# Side-chain replacements in a minibinder against ECA2367

The binder covers a patch of strands and adjoining loops on the YcgL domain-containing protein ECA2367. The patch is largely hydrophobic, with arginines at its margins.

Target sequence: MFCVIYRSVKRDQTYLYVEKKDDFSRVPEELMKSFGAPQLAMVLPLNGRKKLANADIEKVKLALQEQGFYLQVPPPVESLLTTPV

Starting sequence of the 93-residue minibinder: QVRMSRRNLKILYLDLNLLIDAIAADEGEEEAANIRPKPPEPGQSNEEIALELYKVMEKFSEKRLLRAARKYGTEEMVSLISDLFRYVRELRQ

The predicted pose of the binder on its target:
């Protein structure tokens, strides 16, 4: 299993993971509009890989299998009934 | 003379984080996973951002980063890495 990672030009620190290069057919069209023109950043094999930087690799694998994509966004800075830790 | 735009420095910051992940996971270096660039801040100059990125990139060496970028990344990533090392060399002259 591979993931193909695209970065967004419109949305800072936002990455879109798909299973196949140039295959966004399972990504909702509204998401693709807000994401903008995807720019290829990396192609990674997922088999045998233990972790990813800012994503739980098991959540990424599940999302690719069930939805066909995984969207990584920056953590919210203003989430907000509690003090940030 | 090599010049690094603010936009290209931000792209390199993001791509460097991805590249470090690939290196740490595939090459079995746990210490690599703990080496991260400081995020660019609005008050920093382009020179300051480039030097913060350079601090991290030199720990991997240019040769290793370019090899990883060719293996996992794109020609644009290779170019950004090369440009940063060249830019810093020129600053230090």
């Amino acid at each position: 299993m591979f993931c193909v990672i695209y970065r967004s030009v419109k949305r800072d620190q936002t990455y879109l993971y798909v299973e196949k290069k140039d295959d966004f057919s399972r990504v909702p069209e509204e998401l693709m509009k807000s994401f903008g023109a995807p720019q290829l950043a990396m192609v990674l094999p997922l088999n045998g890989r233990k972790k990813l930087a800012n994503a739980d690799i098991e959540k990424v694998k599940l999302a690719l299998q069930e939805q066909g994509f995984y969207l990584q966004v920056p953590p919210p800075v203003e989430s907000l009934l509690t003090t940030p830790v | 003379q090599v010049r690094m735009s603010r936009r290209n420095l931000k792209i390199l910051y993001l791509d460097l984080n991805l590249l470090i992940d690939a290196i740490a996971a595939d090459e079995g270096e746990e210490e690599a996973a703990n080496i991260r660039p400081k995020p660019p801040e609005p008050g920093q100059s382009n020179e300051e951002i480039a030097l913060e990125l350079y601090k991290v990139m030199e720990k991997f060496s240019e040769k290793r980063l370019l090899r990883a970028a060719r293996k996992y990344g794109t020609e644009e990533m290779v170019s950004l890495i090369s440009d940063l090392f060249r830019y810093v060399r020129e600053l230090r002259q």

The binder's first helix lies across target I5, Y15 and M42, forming salt bridges with target R7 and R49, while binder Y72 makes a backbone hydrogen bond with target V43. All structures here are computer models, and every effect on binding is predicted from them, not measured. Each round is compared with the parent sequence, the best design up to that point.

## Round 1: L14->R and L18->R

In the first helix, L14 touches target Q13 and Y15, and L18 rests on target I5, Y15 and M42. Due to the two arginines, the predicted interaction is undermined. No reliable bound arrangement emerges, plausibly because burying charge on a hydrophobic patch is costly.

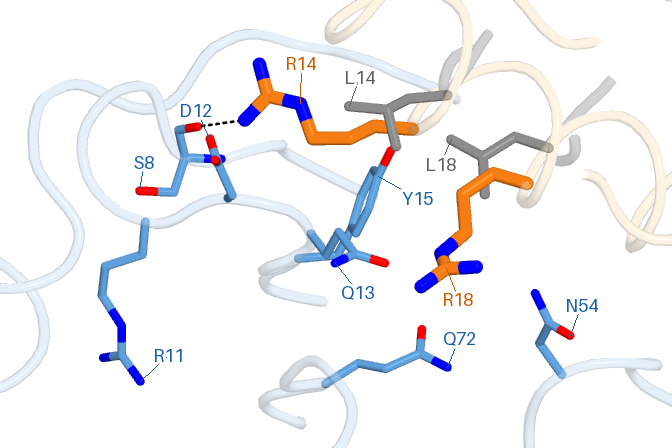
L14->R and L18->R near target Q13, Y15 and N54, with old side chains gray, new ones orange and target residues blue. Dashes in these pictures mark polar contacts in a single prediction; only those that persist from model to model count as bonds in the text.

## Round 2: L18->V and D26->V

Valines replace the same L18 and also D26, which pairs with target R49. When both enter the binder, predicted affinity falls. Again the binder cannot be placed with confidence. Shorter reach at 18 or lost charge at 26 could be responsible.

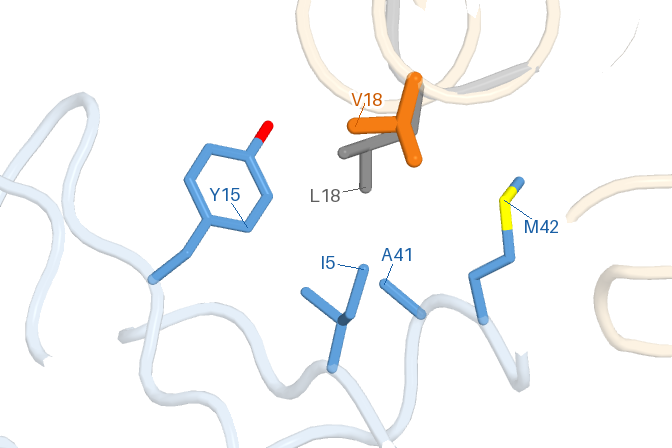
L18->V, with the variant laid onto the earlier design's pose, beside target I5, Y15 and M42.

## Round 3: D15->E

D15, in the first helix, forms the salt bridge with target R7. When glutamate is introduced, the modelled complex is far tighter, and this becomes the parent sequence. E15 keeps the bridge while also hydrogen bonding to and packing against target Y15. Its extra methylene apparently lets one side chain serve both partners.

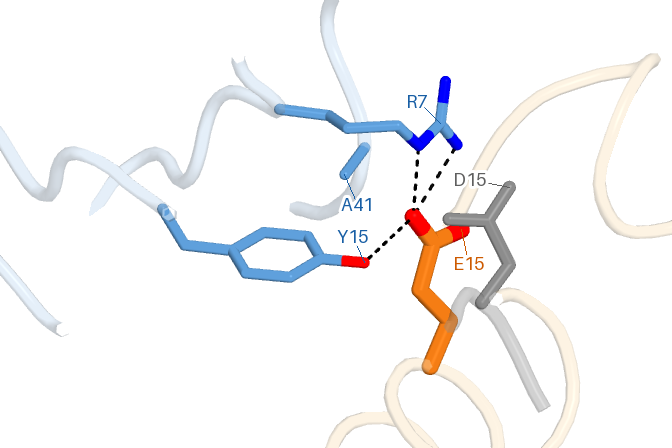
D15->E beside target R7 and Y15.

## Round 4: L14->M and E29->D

L14 lies against target Q13 and Y15, whereas loop residue E29 has no lasting target contact. Swap in methionine and aspartate, and the design ends up a stronger predicted binder, so both are carried forward. M14 keeps the same neighbours, D29 stays free, and binder E76 gains a salt bridge with target R7. Flexible methionine may fit better, but neither replacement is isolated.

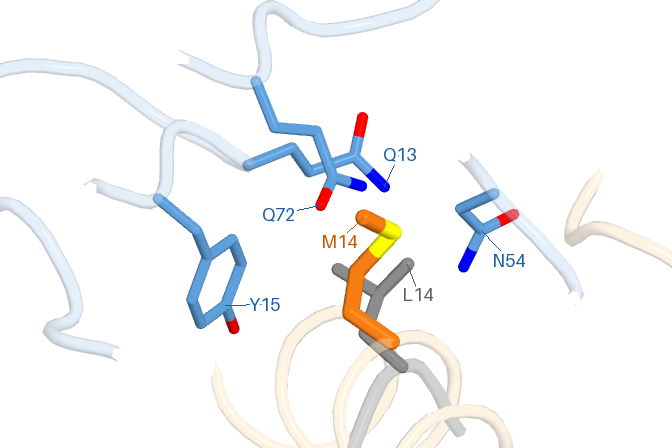
L14->M beside target Q13, Y15 and N54.

## Round 5: Y13->F and L19->E

In the first helix, Y13 grazes target Q13 and N54, and L19 rests on target M42. As far as predicted binding goes, this pair is detrimental. F13 only brushes target Q13, E19 scarcely reaches target M42, and binder M77 loses that methionine too. A carboxylate probably suits this nonpolar spot poorly, though the lost hydroxyl may contribute.

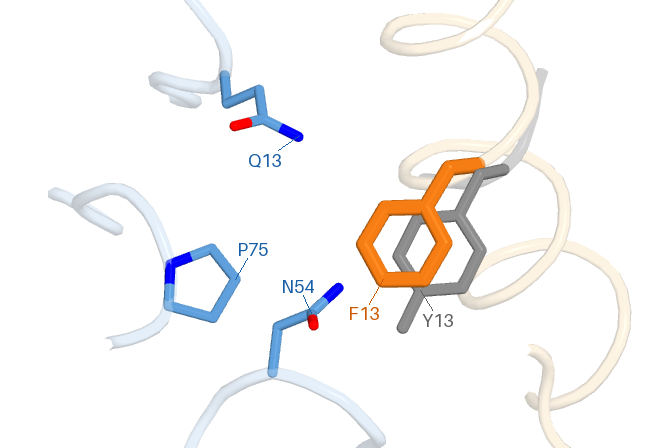
Y13->F near target Q13 and N54.

## Round 6: R36->L

Binder loop residue R36 lies against target A53, close to the like charge of target R49. Due to the leucine, the computed interaction is undermined. L36 makes no steady contact, and binder A25 leaves target R49. Relief of repulsion seemingly fails to repay the lost packing.

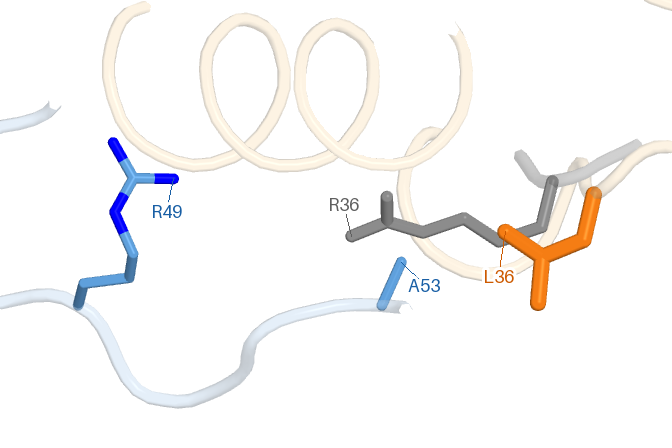
R36->L near target R49 and A53.

## Round 7: T74->E

T74, in a binder loop, sits on target L40 and A41. With glutamate put in its place, expected affinity falls. E74 retains only L40, and binder A25, R36 and M77 lose packing contacts. A long, charged side chain may disturb the seating on this nonpolar strand.

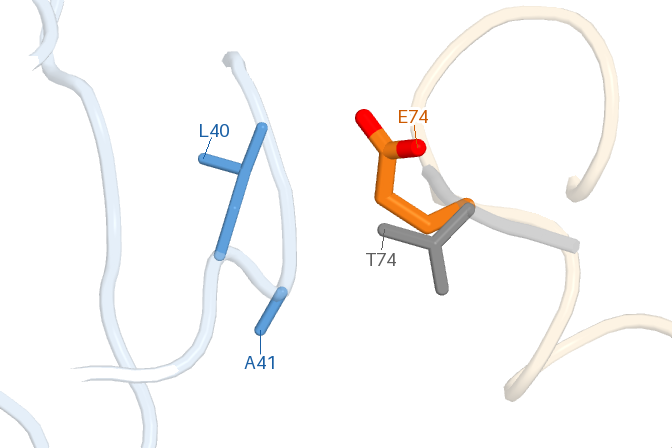
T74->E beside target L40 and A41.

## Round 8: R36->Q

Glutamine replaces the arginine lying by target A53 and R49. When it is introduced, the predicted complex is weaker. Q36 merely skims target K51, and although binder Y72 gains target L44, binder A25 and M77 lose contacts. Neutralising position 36 again appears insufficient.

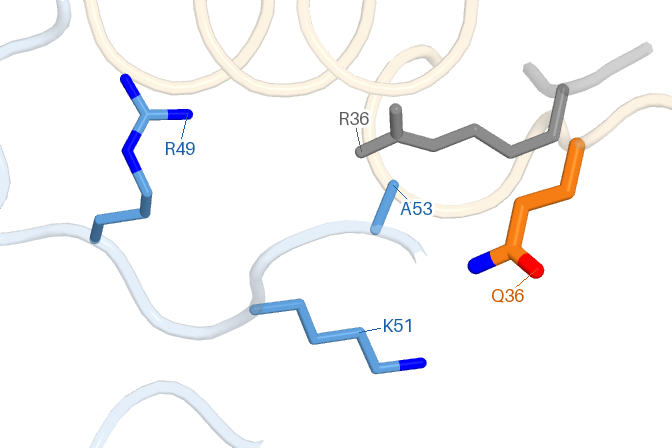
R36->Q near target R49, K51 and A53.

## Round 9: E30->Q and R36->H

E30, in the second helix, forms a salt bridge with target R49, near R36 on target A53. Swap in glutamine and histidine, and the result is a weaker binder in the model. H36 still meets A53, but Q30 has no stable partner. The missing bridge is a plausible cause, though the effects are not separated.

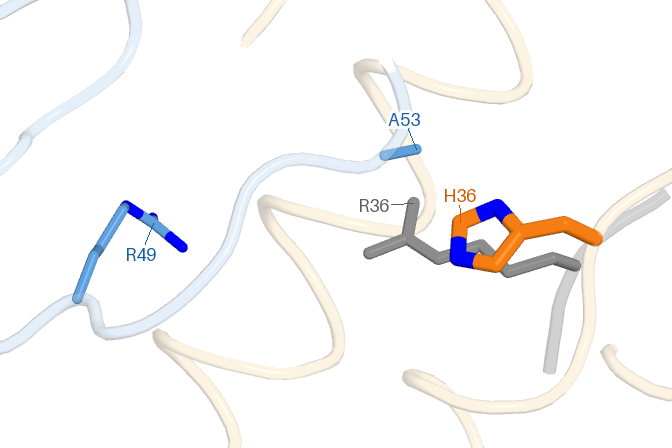
R36->H near target R49 and A53.

## Round 10: A25->S

A25, in the first helix, nestles against target P45 and R49. For predicted binding, serine here is detrimental. S25 keeps R49 but loses P45, and binder R36 leaves target A53. A hydroxyl may be less welcome beside the nonpolar proline ring.

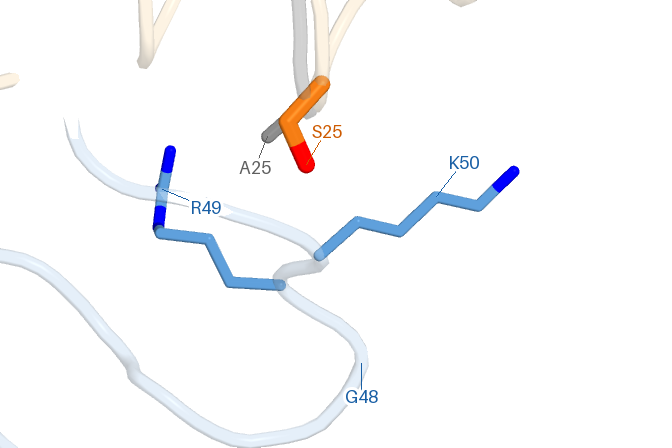
A25->S, with the old binder laid onto the new pose, near target G48, R49 and K50.

## Round 11: Y13->T and E30->D

Y13 lightly touches target Q13 and N54, while E30 pairs with target R49. Due to these two shortenings, the modelled interaction is undermined. Neither new residue holds a target contact. Aspartate keeps the charge but may lack the reach, and the smaller residue at 13 could also matter.

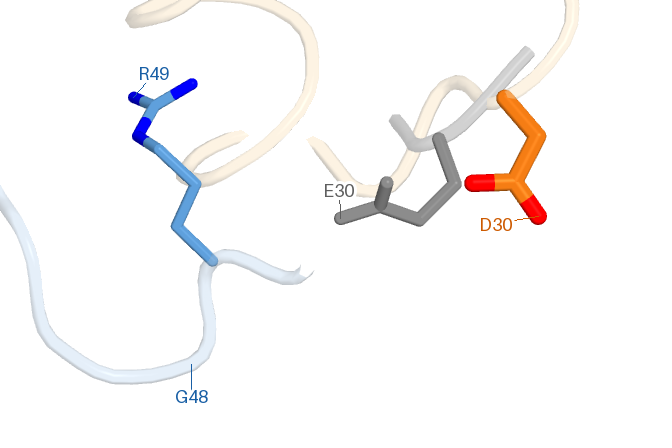
E30->D near target G48 and R49.

## Round 12: L18->D and A22->L

L18 covers target I5, Y15 and M42, and A22, a turn along the helix, grazes target M42, L44 and P45. When aspartate and leucine go in, predicted affinity falls. D18 keeps M42 and hydrogen bonds to the target A53 backbone, but gives up I5 and Y15. L22 reaches target L44 and R49, while binder D21 loses its own bond to A53. The new contacts seem not to compensate for those displaced.

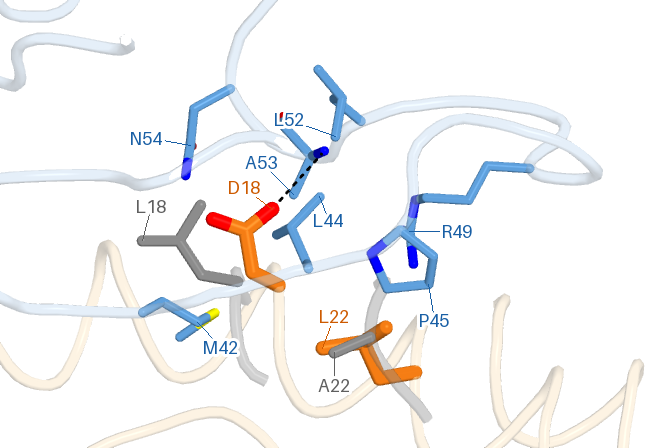
L18->D and A22->L among target M42, L44, R49 and A53.

## Round 13: E15->Q

E15 engages target R7 and Y15. When its uncharged counterpart is introduced, the computed complex is weaker. Q15 preserves the hydrogen bond and packing with Y15 but cannot form the salt bridge, suggesting that the charge itself matters.

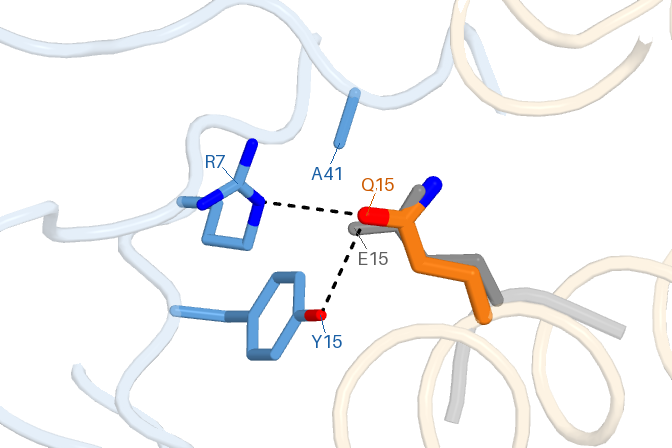
E15->Q beside target R7 and Y15.

## Round 14: R36->N and Y72->W

R36 adjoins target A53 and R49. Y72, in the fourth helix, touches target M42 and P45 and bonds to the V43 backbone. Swap in asparagine and tryptophan, and the design is expected to bind much like the parent sequence, which is retained. N36 hardly touches A53. W72 keeps the backbone bond and P45, trading M42 for packing on target F2 and V43. Gains and losses may cancel.

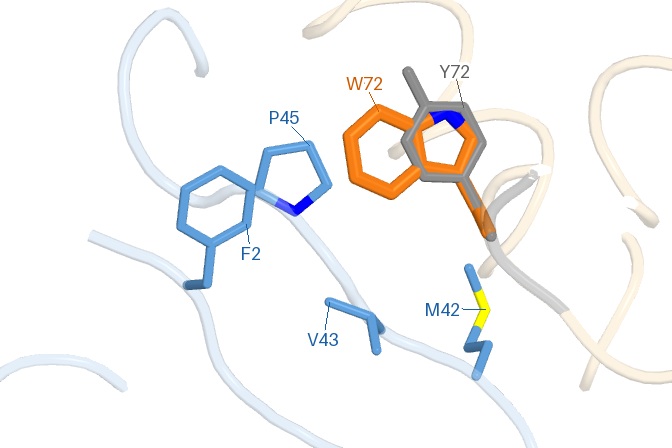
Y72->W among target F2, M42, V43 and P45.

## Round 15: A33->L and R36->L

A33, in the second helix, only brushes target R49, while R36 lies on target A53. As far as predicted binding goes, the two leucines are beneficial, and both join the parent sequence. L33 packs against target K51 and A53, L36 meets A53, and binder D21 gains a salt bridge with target R49. Since R36->L alone fared worse, the added nonpolar bulk at 33 probably makes the difference, at least alongside L36.

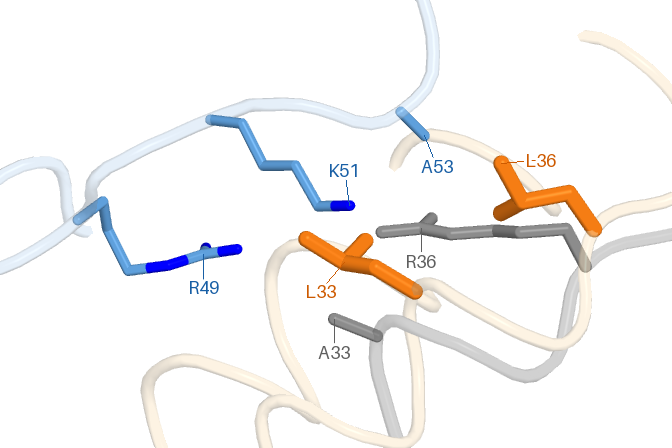
A33->L and R36->L near target R49, K51 and A53.

## Round 16: G73->Y and T74->I

In the binder loop after Y72, G73 skims target A41 and M42, and T74 rests on target L40 and A41. Due to these larger residues, the predicted interaction is severely undermined. Y73 packs on A41 and M42, but I74 keeps only L40, and binder L19 and M77 both lose M42. The extra bulk may wedge the surfaces apart.

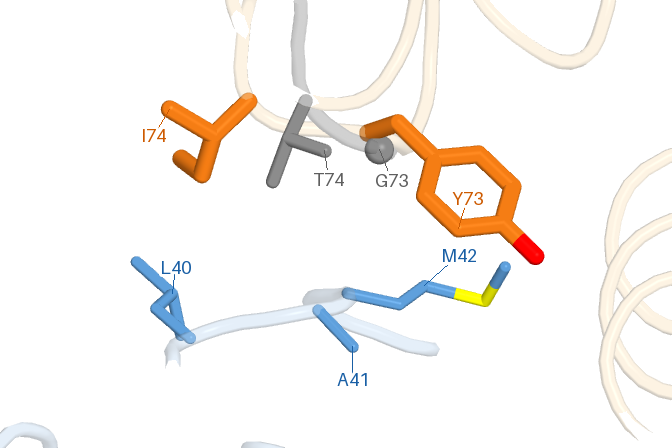
G73->Y and T74->I beside target L40, A41 and M42.

## Round 17: N17->Y

N17, in the first helix, touches target A53 and N54. With tyrosine put here, predicted affinity rises, and the replacement is kept. Y17 has the same partners, its ring presumably covering them more broadly. Binder A22 and Y72 gain packing on target M42, while L18 loses target Y15.

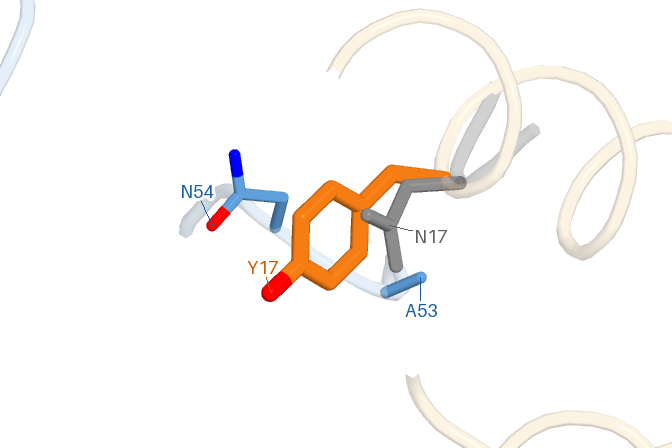
N17->Y beside target A53 and N54.

## Round 18: E15->D

This replacement restores the starting residue where E15 meets target R7 and Y15. When aspartate is reintroduced, the modelled complex is weaker. D15 manages the salt bridge and hydrogen bond but no longer packs on Y15. Together with round 13, this suggests that both length and charge count.

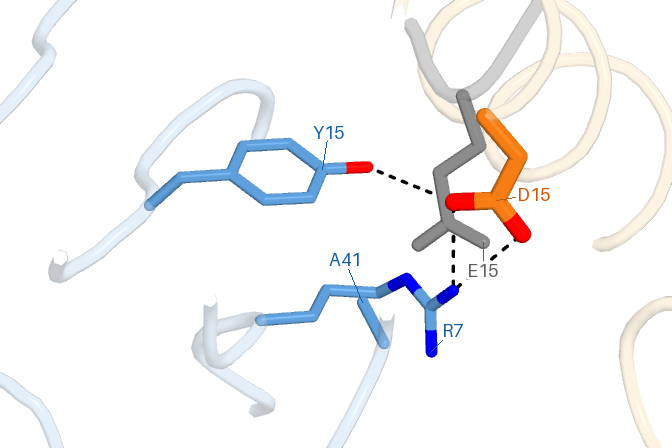
E15->D beside target R7 and Y15.

## Round 19: L36->I and G73->A

Both loop residues make only glancing contact, L36 with target A53 and G73 with target A41 and M42. Swap in isoleucine and alanine, and the design ends up a far weaker predicted binder. I36 loses contact, A73 stays marginal, and binder A22, L33 and T74 each lose a partner. These contacts hardly explain so large a drop. The loop may need glycine's backbone freedom, although position 73 is never changed alone.

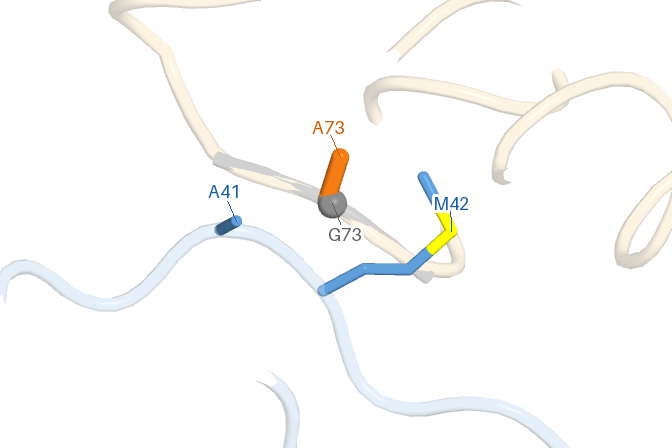
G73->A beside target A41 and M42.

## What the target wants from a binder

The best design comes from round 17 and is predicted to bind far better than the start. It carries L14->M, D15->E, N17->Y, E29->D, A33->L and R36->L.

Final sequence: QVRMSRRNLKILYMELYLLIDAIAADEGDEEALNILPKPPEPGQSNEEIALELYKVMEKFSEKRLLRAARKYGTEEMVSLISDLFRYVRELRQ

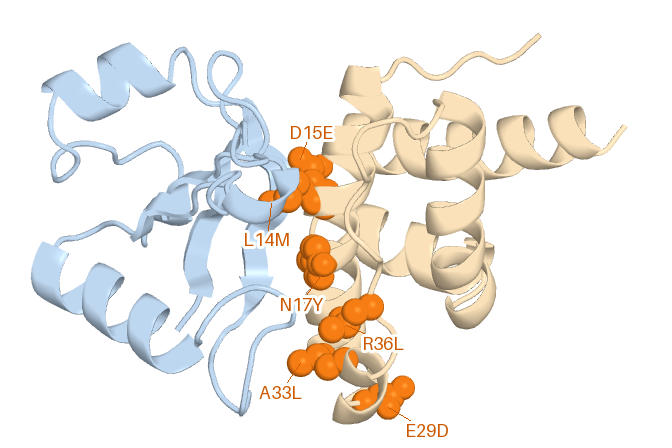
The whole final complex, with the target pale blue, the binder pale orange and side chains that differ from the start as orange spheres.

The predictions favor a nonpolar centre, with binder L18, L19, A22, Y72 and M77 gathered on target M42, M14 against target Y15, and A25 on target P45. At the margins they favor acids with sufficient reach: glutamate at 15 for target R7 and Y15, and E30 with D21 for target R49. Along the target loop from K51 to N54, they favor larger side chains, namely tyrosine at 17 and leucine at 33, the latter accompanied by L36.

They disfavor shortening or neutralising E15, making position 25 polar, placing glutamate at 74, and exchanging R36 alone for leucine or glutamine. On the less certain evidence of paired replacements, they also argue against charge at 14, 18 or 19, giving up E30, and replacing G73 or enlarging T74 in the loop that lies against the target strand.